User: The target is a DUF4878 domain-containing protein, and the binder is a nanobody.

Target sequence: MKHLVICSLVLLFISCSQTKNLSPAETATIVAKSFFTKDEPVLKKHTTAEGYSSLITVQNMMPDSDKVIEVEILDEAIDKEIAWVKYKTTYDGKPGVFKLVKDNGQWMVTSKGPRERGPF

Starting binder sequence: EVQLVESGGGVVQPGGSLRLSCAASGFTLSDLFNYWYRQAAGIERELIASIAPLGSTNYVDSVKGRFTISRDNSENTMYLQMNSLRAEDTGLYYCASLEVPDITSARVKRYWGQGTLVTVSS

Here is the predicted structure of the unmutated complex.
Amino acid sequence: MKHLVICSLVLLFISCSQTKNLSPAETATIVAKSFFTKDEPVLKKHTTAEGYSSLITVQNMMPDSDKVIEVEILDEAIDKEIAWVKYKTTYDGKPGVFKLVKDNGQWMVTSKGPRERGPF
Amino acid sequence: EVQLVESGGGVVQPGGSLRLSCAASGFTLSDLFNYWYRQAAGIERELIASIAPLGSTNYVDSVKGRFTISRDNSENTMYLQMNSLRAEDTGLYYCASLEVPDITSARVKRYWGQGTLVTVSS
């Protein structure tokens, strides 16, 4: 009886604390790091199909780095099911901006239109 | 107008040295990723060296320790110092620059020079 109650509580916590609750900033960190380290399975998991296709195309053009990639979040803006994250990395030190959309409760980095710049 | 202009190619004996230059106009080299490529006859163009905006460099194994990429920001020019040259280093050498405003690919642009010929022969 006591062990069954403990097991039920643990299962409930696991069910309530799902990875789909990552913030736009946490998602952006994962995407930037996996992009520059060429971790394609992780990259694909946190991007839309359009976002993944765009990122892989650019990744193939950029030089590899032996350096540890660190990601700094500079700003975040969330409006309902769209988010924007400004970041930089130790790869080049230049700020970048991700557009994210919420799909099935998960924030995912997606592609931007040619004139889409976000709020920053 | 964006331009990249290579110079410094020529004929050199095995074991010799050359310094290639790539002068840029219409943009600032240190804002972009910059590269040296080479193309031997009958072979696809290959990347040999790169320098990032923050100065980090990368080399393919075949030139590592012999070639040095560098950049002079006051002259808006990058260089390839080529030492201990070998016959297999013969080819057209191109500089290139890559503008990546963001890593989503909508605005990525690449610029090419016209190439400078390096011939290593005895």

What is the site like?

Advisor: The target offers a hydrophobic patch formed by helix residues Phe35, Phe36, Leu55, Val58 and Met61 and strand residue Phe98. Nearby loops present Pro63, Asp64, Tyr91, Asp92 and Lys112. Numbering is sequential along each chain, without an antibody scheme. All structures and changes in binding here are computed, not measured.

User: After the first replacement, Leu98 to Ile in CDR3, does the binder bind the target more or less avidly?

Advisor: Less avidly, the prediction suggests. Binder Leu98 rests against target Met61, while the Ile variant cannot be placed reliably. Moving the branch closer to the backbone may spoil that fit. The starting sequence remains the working design.

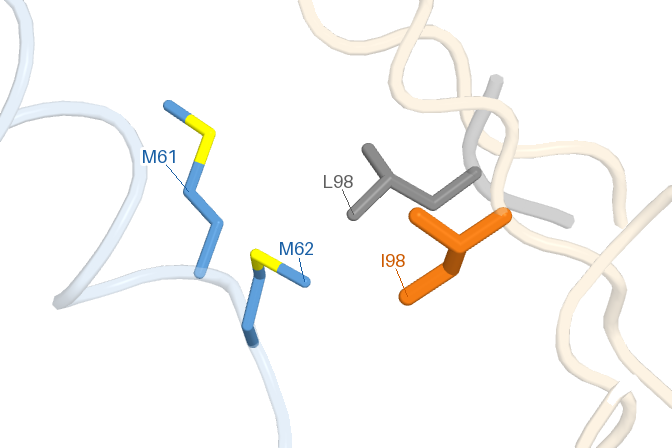
Leu98 to Ile near target Met61 and Met62, with the old side chain gray, the new one orange and target residues blue. Here and below, any dashes link polar atoms that lie close in one sampled model; a bond that most other predictions lack is treated as absent in the text.

User: Does Asp102 to Gly, in the binder's CDR3, push affinity up or down?

Advisor: Down, as predicted. Asp102 forms a salt bridge with target Lys112, and the Gly variant has no dependable modelled position. Glycine removes the charge and may also loosen the loop, so either effect could contribute.

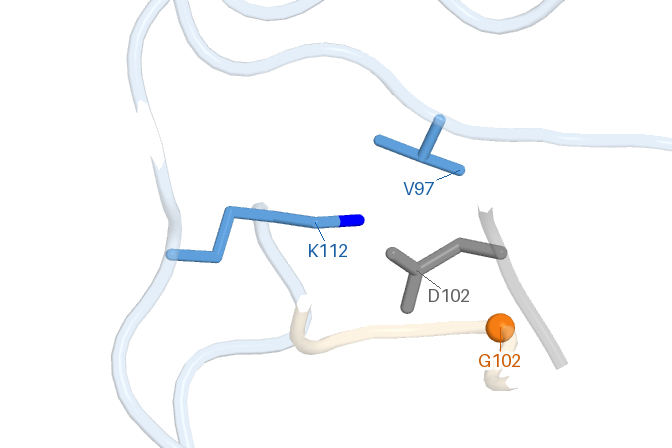
Asp102 to Gly, overlaid on the earlier pose, with target Val97 and Lys112.

User: Does the binder's Val100 to Ala variant lose or gain affinity relative to the working design?

Advisor: It loses predicted affinity. Val100, in CDR3, only grazes target Val58, and the variant's placement is uncertain. So light a contact does not readily explain the loss.

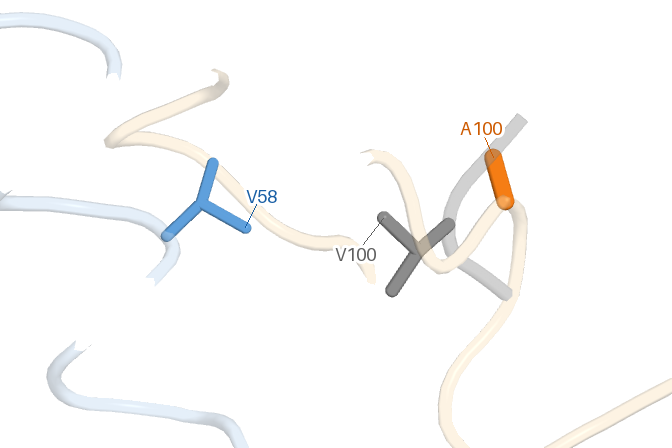
Val100 to Ala, overlaid on the earlier pose, with target Val58.

User: What's the binding verdict on Ile103 to Met, in the binder's CDR3?

Advisor: Unfavorable: weaker predicted binding. Ile103 nestles among target Phe35, Phe36, Leu55, Val58 and Phe98. No trustworthy arrangement emerges with Met, which is also hydrophobic but may be too long and flexible for this patch.

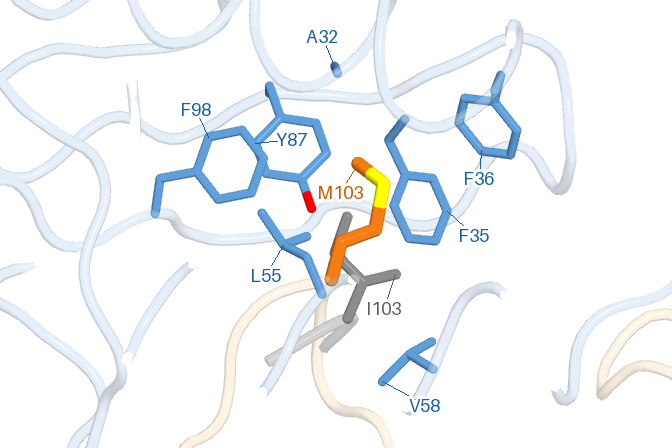
Ile103 to Met among target residues including Phe35, Phe36, Leu55, Val58 and Phe98.

User: Is Leu54 to Gly, in the binder's CDR2, harmful or helpful to the complex?

Advisor: Helpful, by prediction. Leu54 lies against target Asp92, whereas Gly54 hardly reaches it. Removing a greasy side chain from beside a carboxylate may help, as may glycine's freer backbone. Gly54 joins the working design.

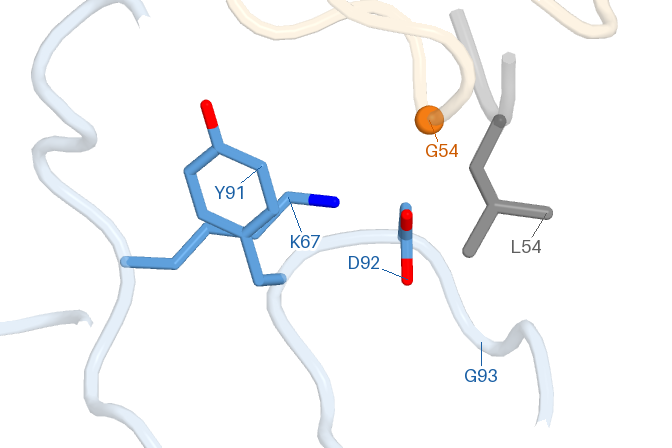
Leu54 to Gly near target Lys67, Tyr91, Asp92 and Gly93.

User: After Ile103 to Leu, does this new working design bind more or less avidly?

Advisor: Less avidly, according to the prediction. Binder Ile103 now touches target Met62 as well as its earlier partners, while the Leu variant's contacts are unresolved. The two side chains are isomers, which suggests that shape matters here beyond size and hydrophobicity.

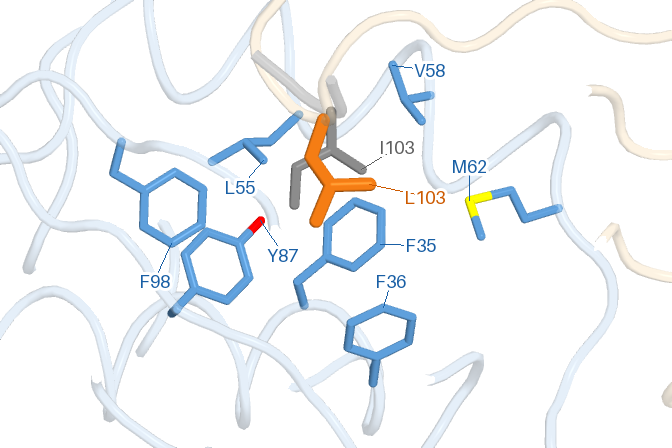
Ile103 to Leu among target residues including Phe35, Leu55, Val58, Met62 and Phe98.

User: In your opinion, does Asn58 to Lys, in CDR2, push the binder's affinity up or down?

Advisor: Predicted affinity goes down. Binder Asn58 hydrogen-bonds to the backbone of target Asp64. The Lys variant cannot be positioned with confidence, but its longer side chain probably cannot reproduce that bond, even though its charge complements this acidic loop.

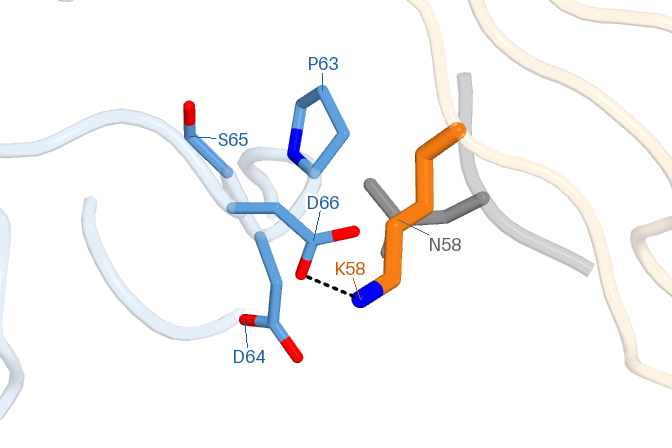
Asn58 to Lys beside target Pro63, Asp64, Ser65 and Asp66.

User: With Phe33 to Gln in CDR1, does the binder lose or gain affinity?

Advisor: It loses a great deal of predicted affinity. Phe33 sits against target Met62, Pro63 and Tyr91, and the Gln variant yields no reliable complex. A polar amide may be a poor partner for that largely nonpolar surface.

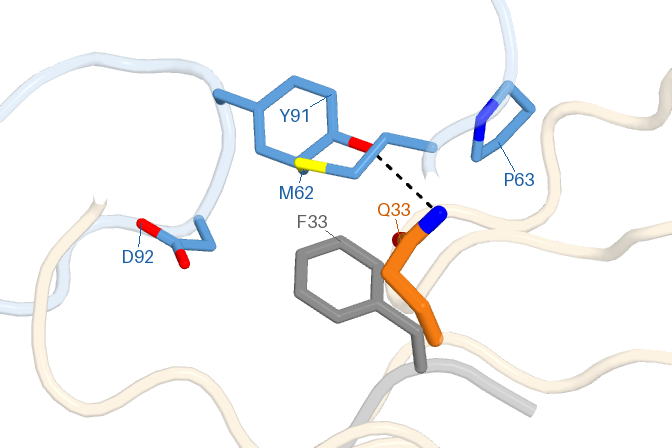
Phe33 to Gln near target Met62, Pro63, Tyr91 and Asp92.

User: What's the verdict on Phe33 to Asp at the same binder position?

Advisor: Unfavorable: much weaker predicted binding. The ring that met target Met62, Pro63 and Tyr91 is gone, and where Asp would sit is unclear. Burying a negative charge there, near target Asp92, is plausibly costly.

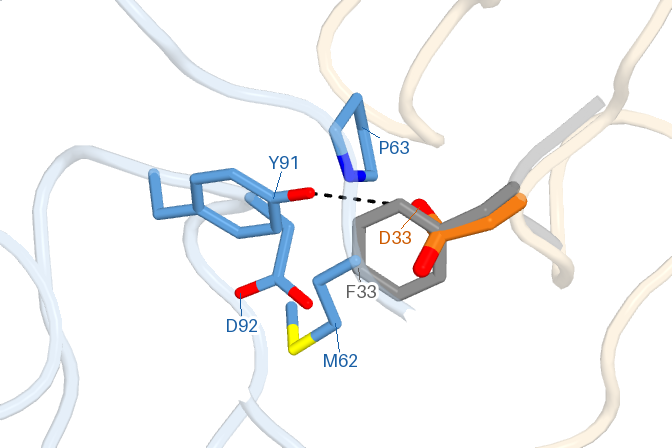
Phe33 to Asp near target Met62, Pro63, Tyr91 and Asp92.

User: Is Arg107 to Trp, in the binder's CDR3, harmful or helpful?

Advisor: Harmful to modelled binding. Arg107 leans on target Pro114, while the Trp variant has no well-defined placement. A rigid, bulky ring may suit this target loop less than a flexible, charged chain does.

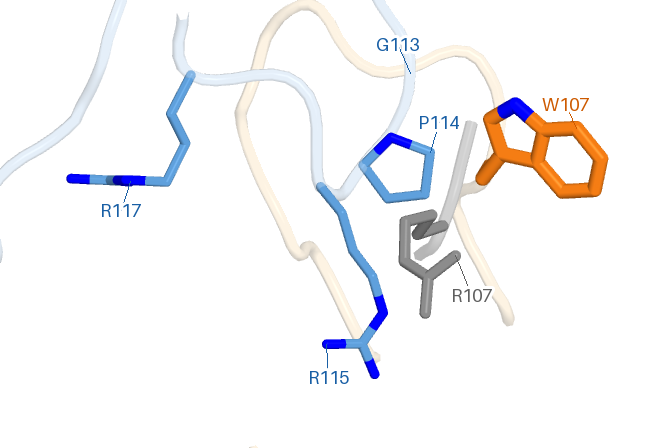
Arg107 to Trp near target Gly113, Pro114, Arg115 and Arg117.

User: After Ser50 to Ile in CDR2, does the binder hold the target more or less avidly?

Advisor: Far less avidly, the prediction indicates. The small Ser50 fits against target Pro63. This trial gives no dependable structure, so crowding by the larger Ile is only a possible explanation.

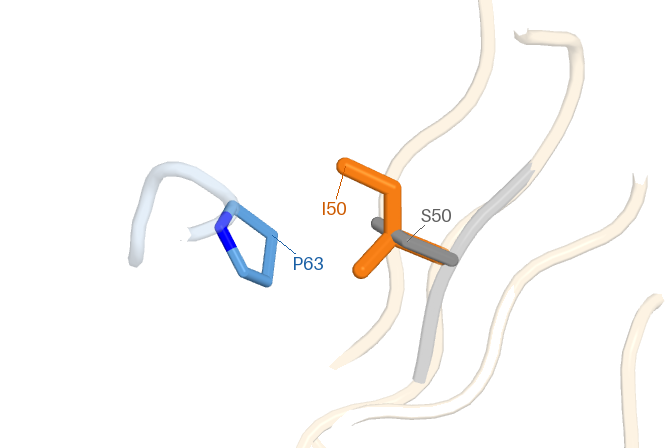
Ser50 to Ile, overlaid on the earlier pose, with target Pro63.

User: Does Ile103 to Glu move the binder's affinity up or down?

Advisor: Sharply down, in the prediction. Ile103 occupies the hydrophobic patch around target Phe35, Leu55 and Phe98, and the Glu variant finds no convincing position. A carboxylate would probably give up water there with little in return.

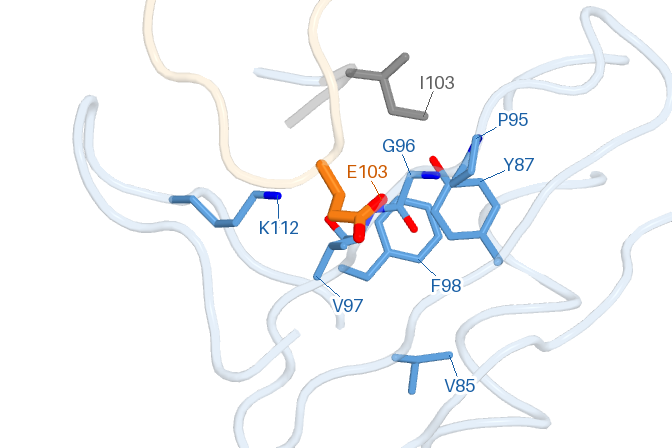
Ile103 to Glu, overlaid on the earlier pose, with target residues including Tyr87, Val97, Phe98 and Lys112.

User: Does the binder's Phe33 to Pro variant lose or gain affinity against the working design?

Advisor: It gains a great deal of predicted affinity. Where Phe33 touched target Met62, Pro63 and Tyr91, Pro33 keeps only Pro63. New contacts appear in CDR2, however: binder Ala52 and Pro53 meet target Tyr91, and binder Ser56 meets target Ser65. A compact, nonpolar ring may let that neighboring loop approach without introducing the polarity of Gln or Asp. The working design now carries Pro33 and Gly54.

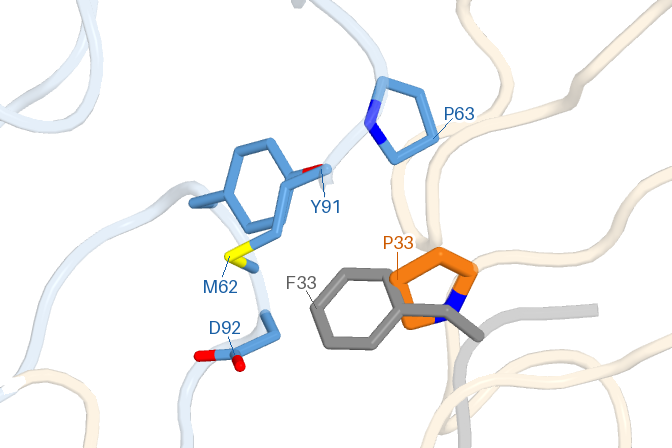
Phe33 to Pro near target Met62, Pro63, Tyr91 and Asp92.

User: What's the binding verdict on the binder's Ser50 to Thr?

Advisor: Indifferent: no real change is predicted. Both side chains contact target Pro63. Thr keeps the hydroxyl and adds just a methyl group, which may be why it is tolerated, although Ile was tried before Pro33 was present. Ser50 stays.

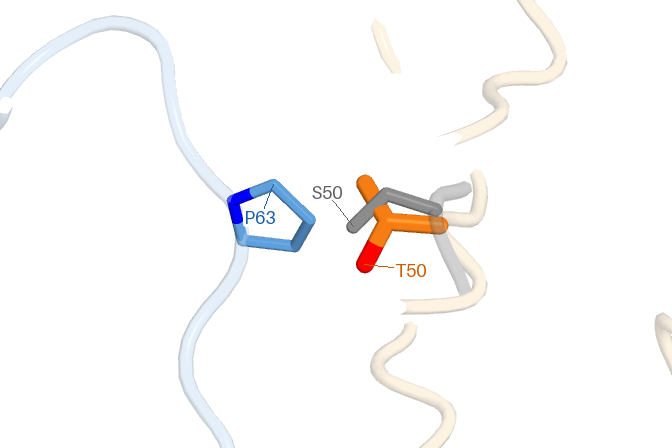
Ser50 to Thr beside target Pro63.

User: Is Val100 to Thr in the binder harmful or helpful to the complex?

Advisor: Very harmful, as modelled. Val100 now rests on target Val58, which Thr only brushes. The hydrogen bond from binder Asn58 to the target's Asp64 backbone also disappears. Together with the Ala trial, this suggests that valine's bulk and nonpolar surface both help seat the binder.

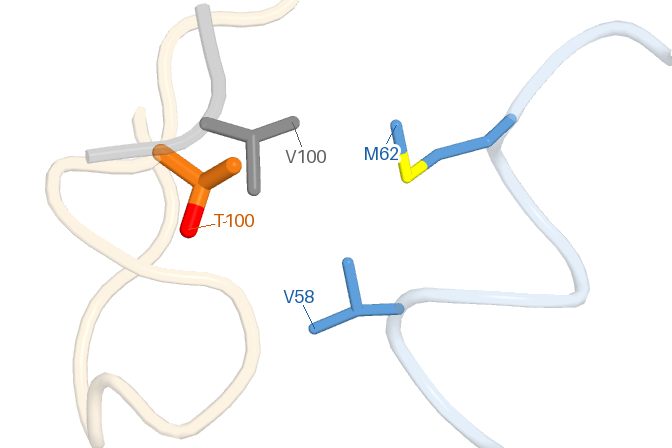
Val100 to Thr near target Val58 and Met62.

User: After Ala52 to Met in CDR2, does the binder bind more or less avidly?

Advisor: Much less avidly, by prediction. Ala52 tucks against target Tyr91, and the Met variant's arrangement is uncertain. A long side chain may not fit where a methyl group does, and Ala52 is kept.

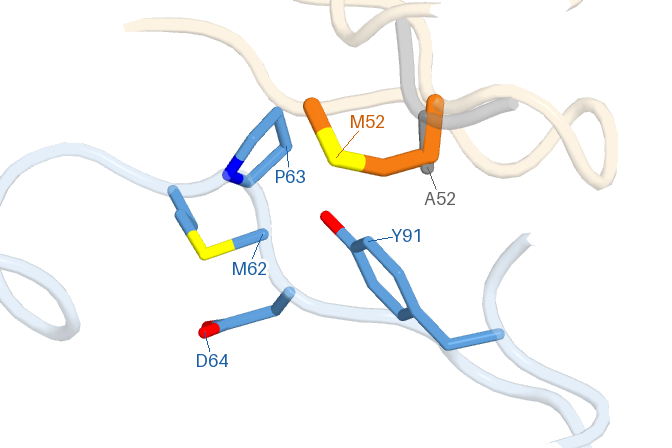
Ala52 to Met, overlaid on the earlier pose, with target Met62, Pro63, Asp64 and Tyr91.

User: Which design comes out best overall?

Advisor: The one combining Leu54 to Gly with Phe33 to Pro. It is predicted to bind far better than the starting nanobody, and its interface is modelled with confidence.

Final binder sequence: EVQLVESGGGVVQPGGSLRLSCAASGFTLSDLPNYWYRQAAGIERELIASIAPGGSTNYVDSVKGRFTISRDNSENTMYLQMNSLRAEDTGLYYCASLEVPDITSARVKRYWGQGTLVTVSS

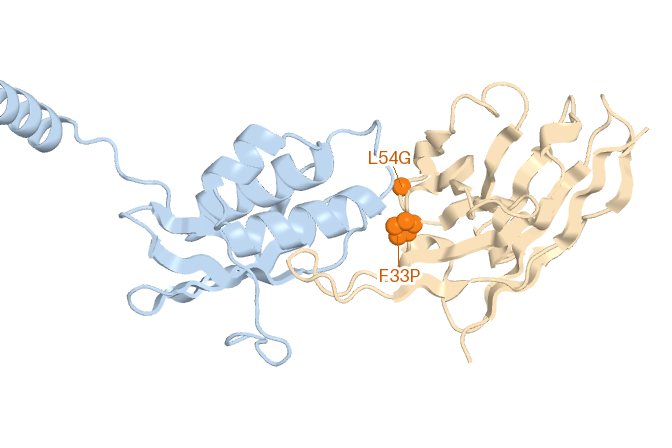
The final complex, with the target pale blue, the binder pale orange and the replacements Phe33 to Pro and Leu54 to Gly as orange spheres.

User: What does this target want from a binder?

Advisor: The predictions favor well-shaped nonpolar side chains from CDR3 on the hydrophobic patch: binder Ile103 against target Phe35, Leu55, Val58 and Phe98, binder Val100 on target Val58, and binder Leu98 on target Met61. Even similar side chains fare worse at these positions.

They also favor keeping the surrounding polar links. Binder Asp102 pairs with target Lys112, while binder Asn58 and Arg107 hydrogen-bond to the backbones of target Asp64 and Pro114, respectively. Binder Tyr35 and Ser56 add hydrogen bonds to the target's Met61 backbone and Asp66, though no trial tests them.

Around target Pro63, Tyr91 and Asp92, compact binder residues are favored: Pro33, Ser or Thr at 50, Ala52 and Gly54. The predictions argue most strongly against bulky side chains at binder positions 50 and 52, and against polar or charged ones at 33, 100 and 103.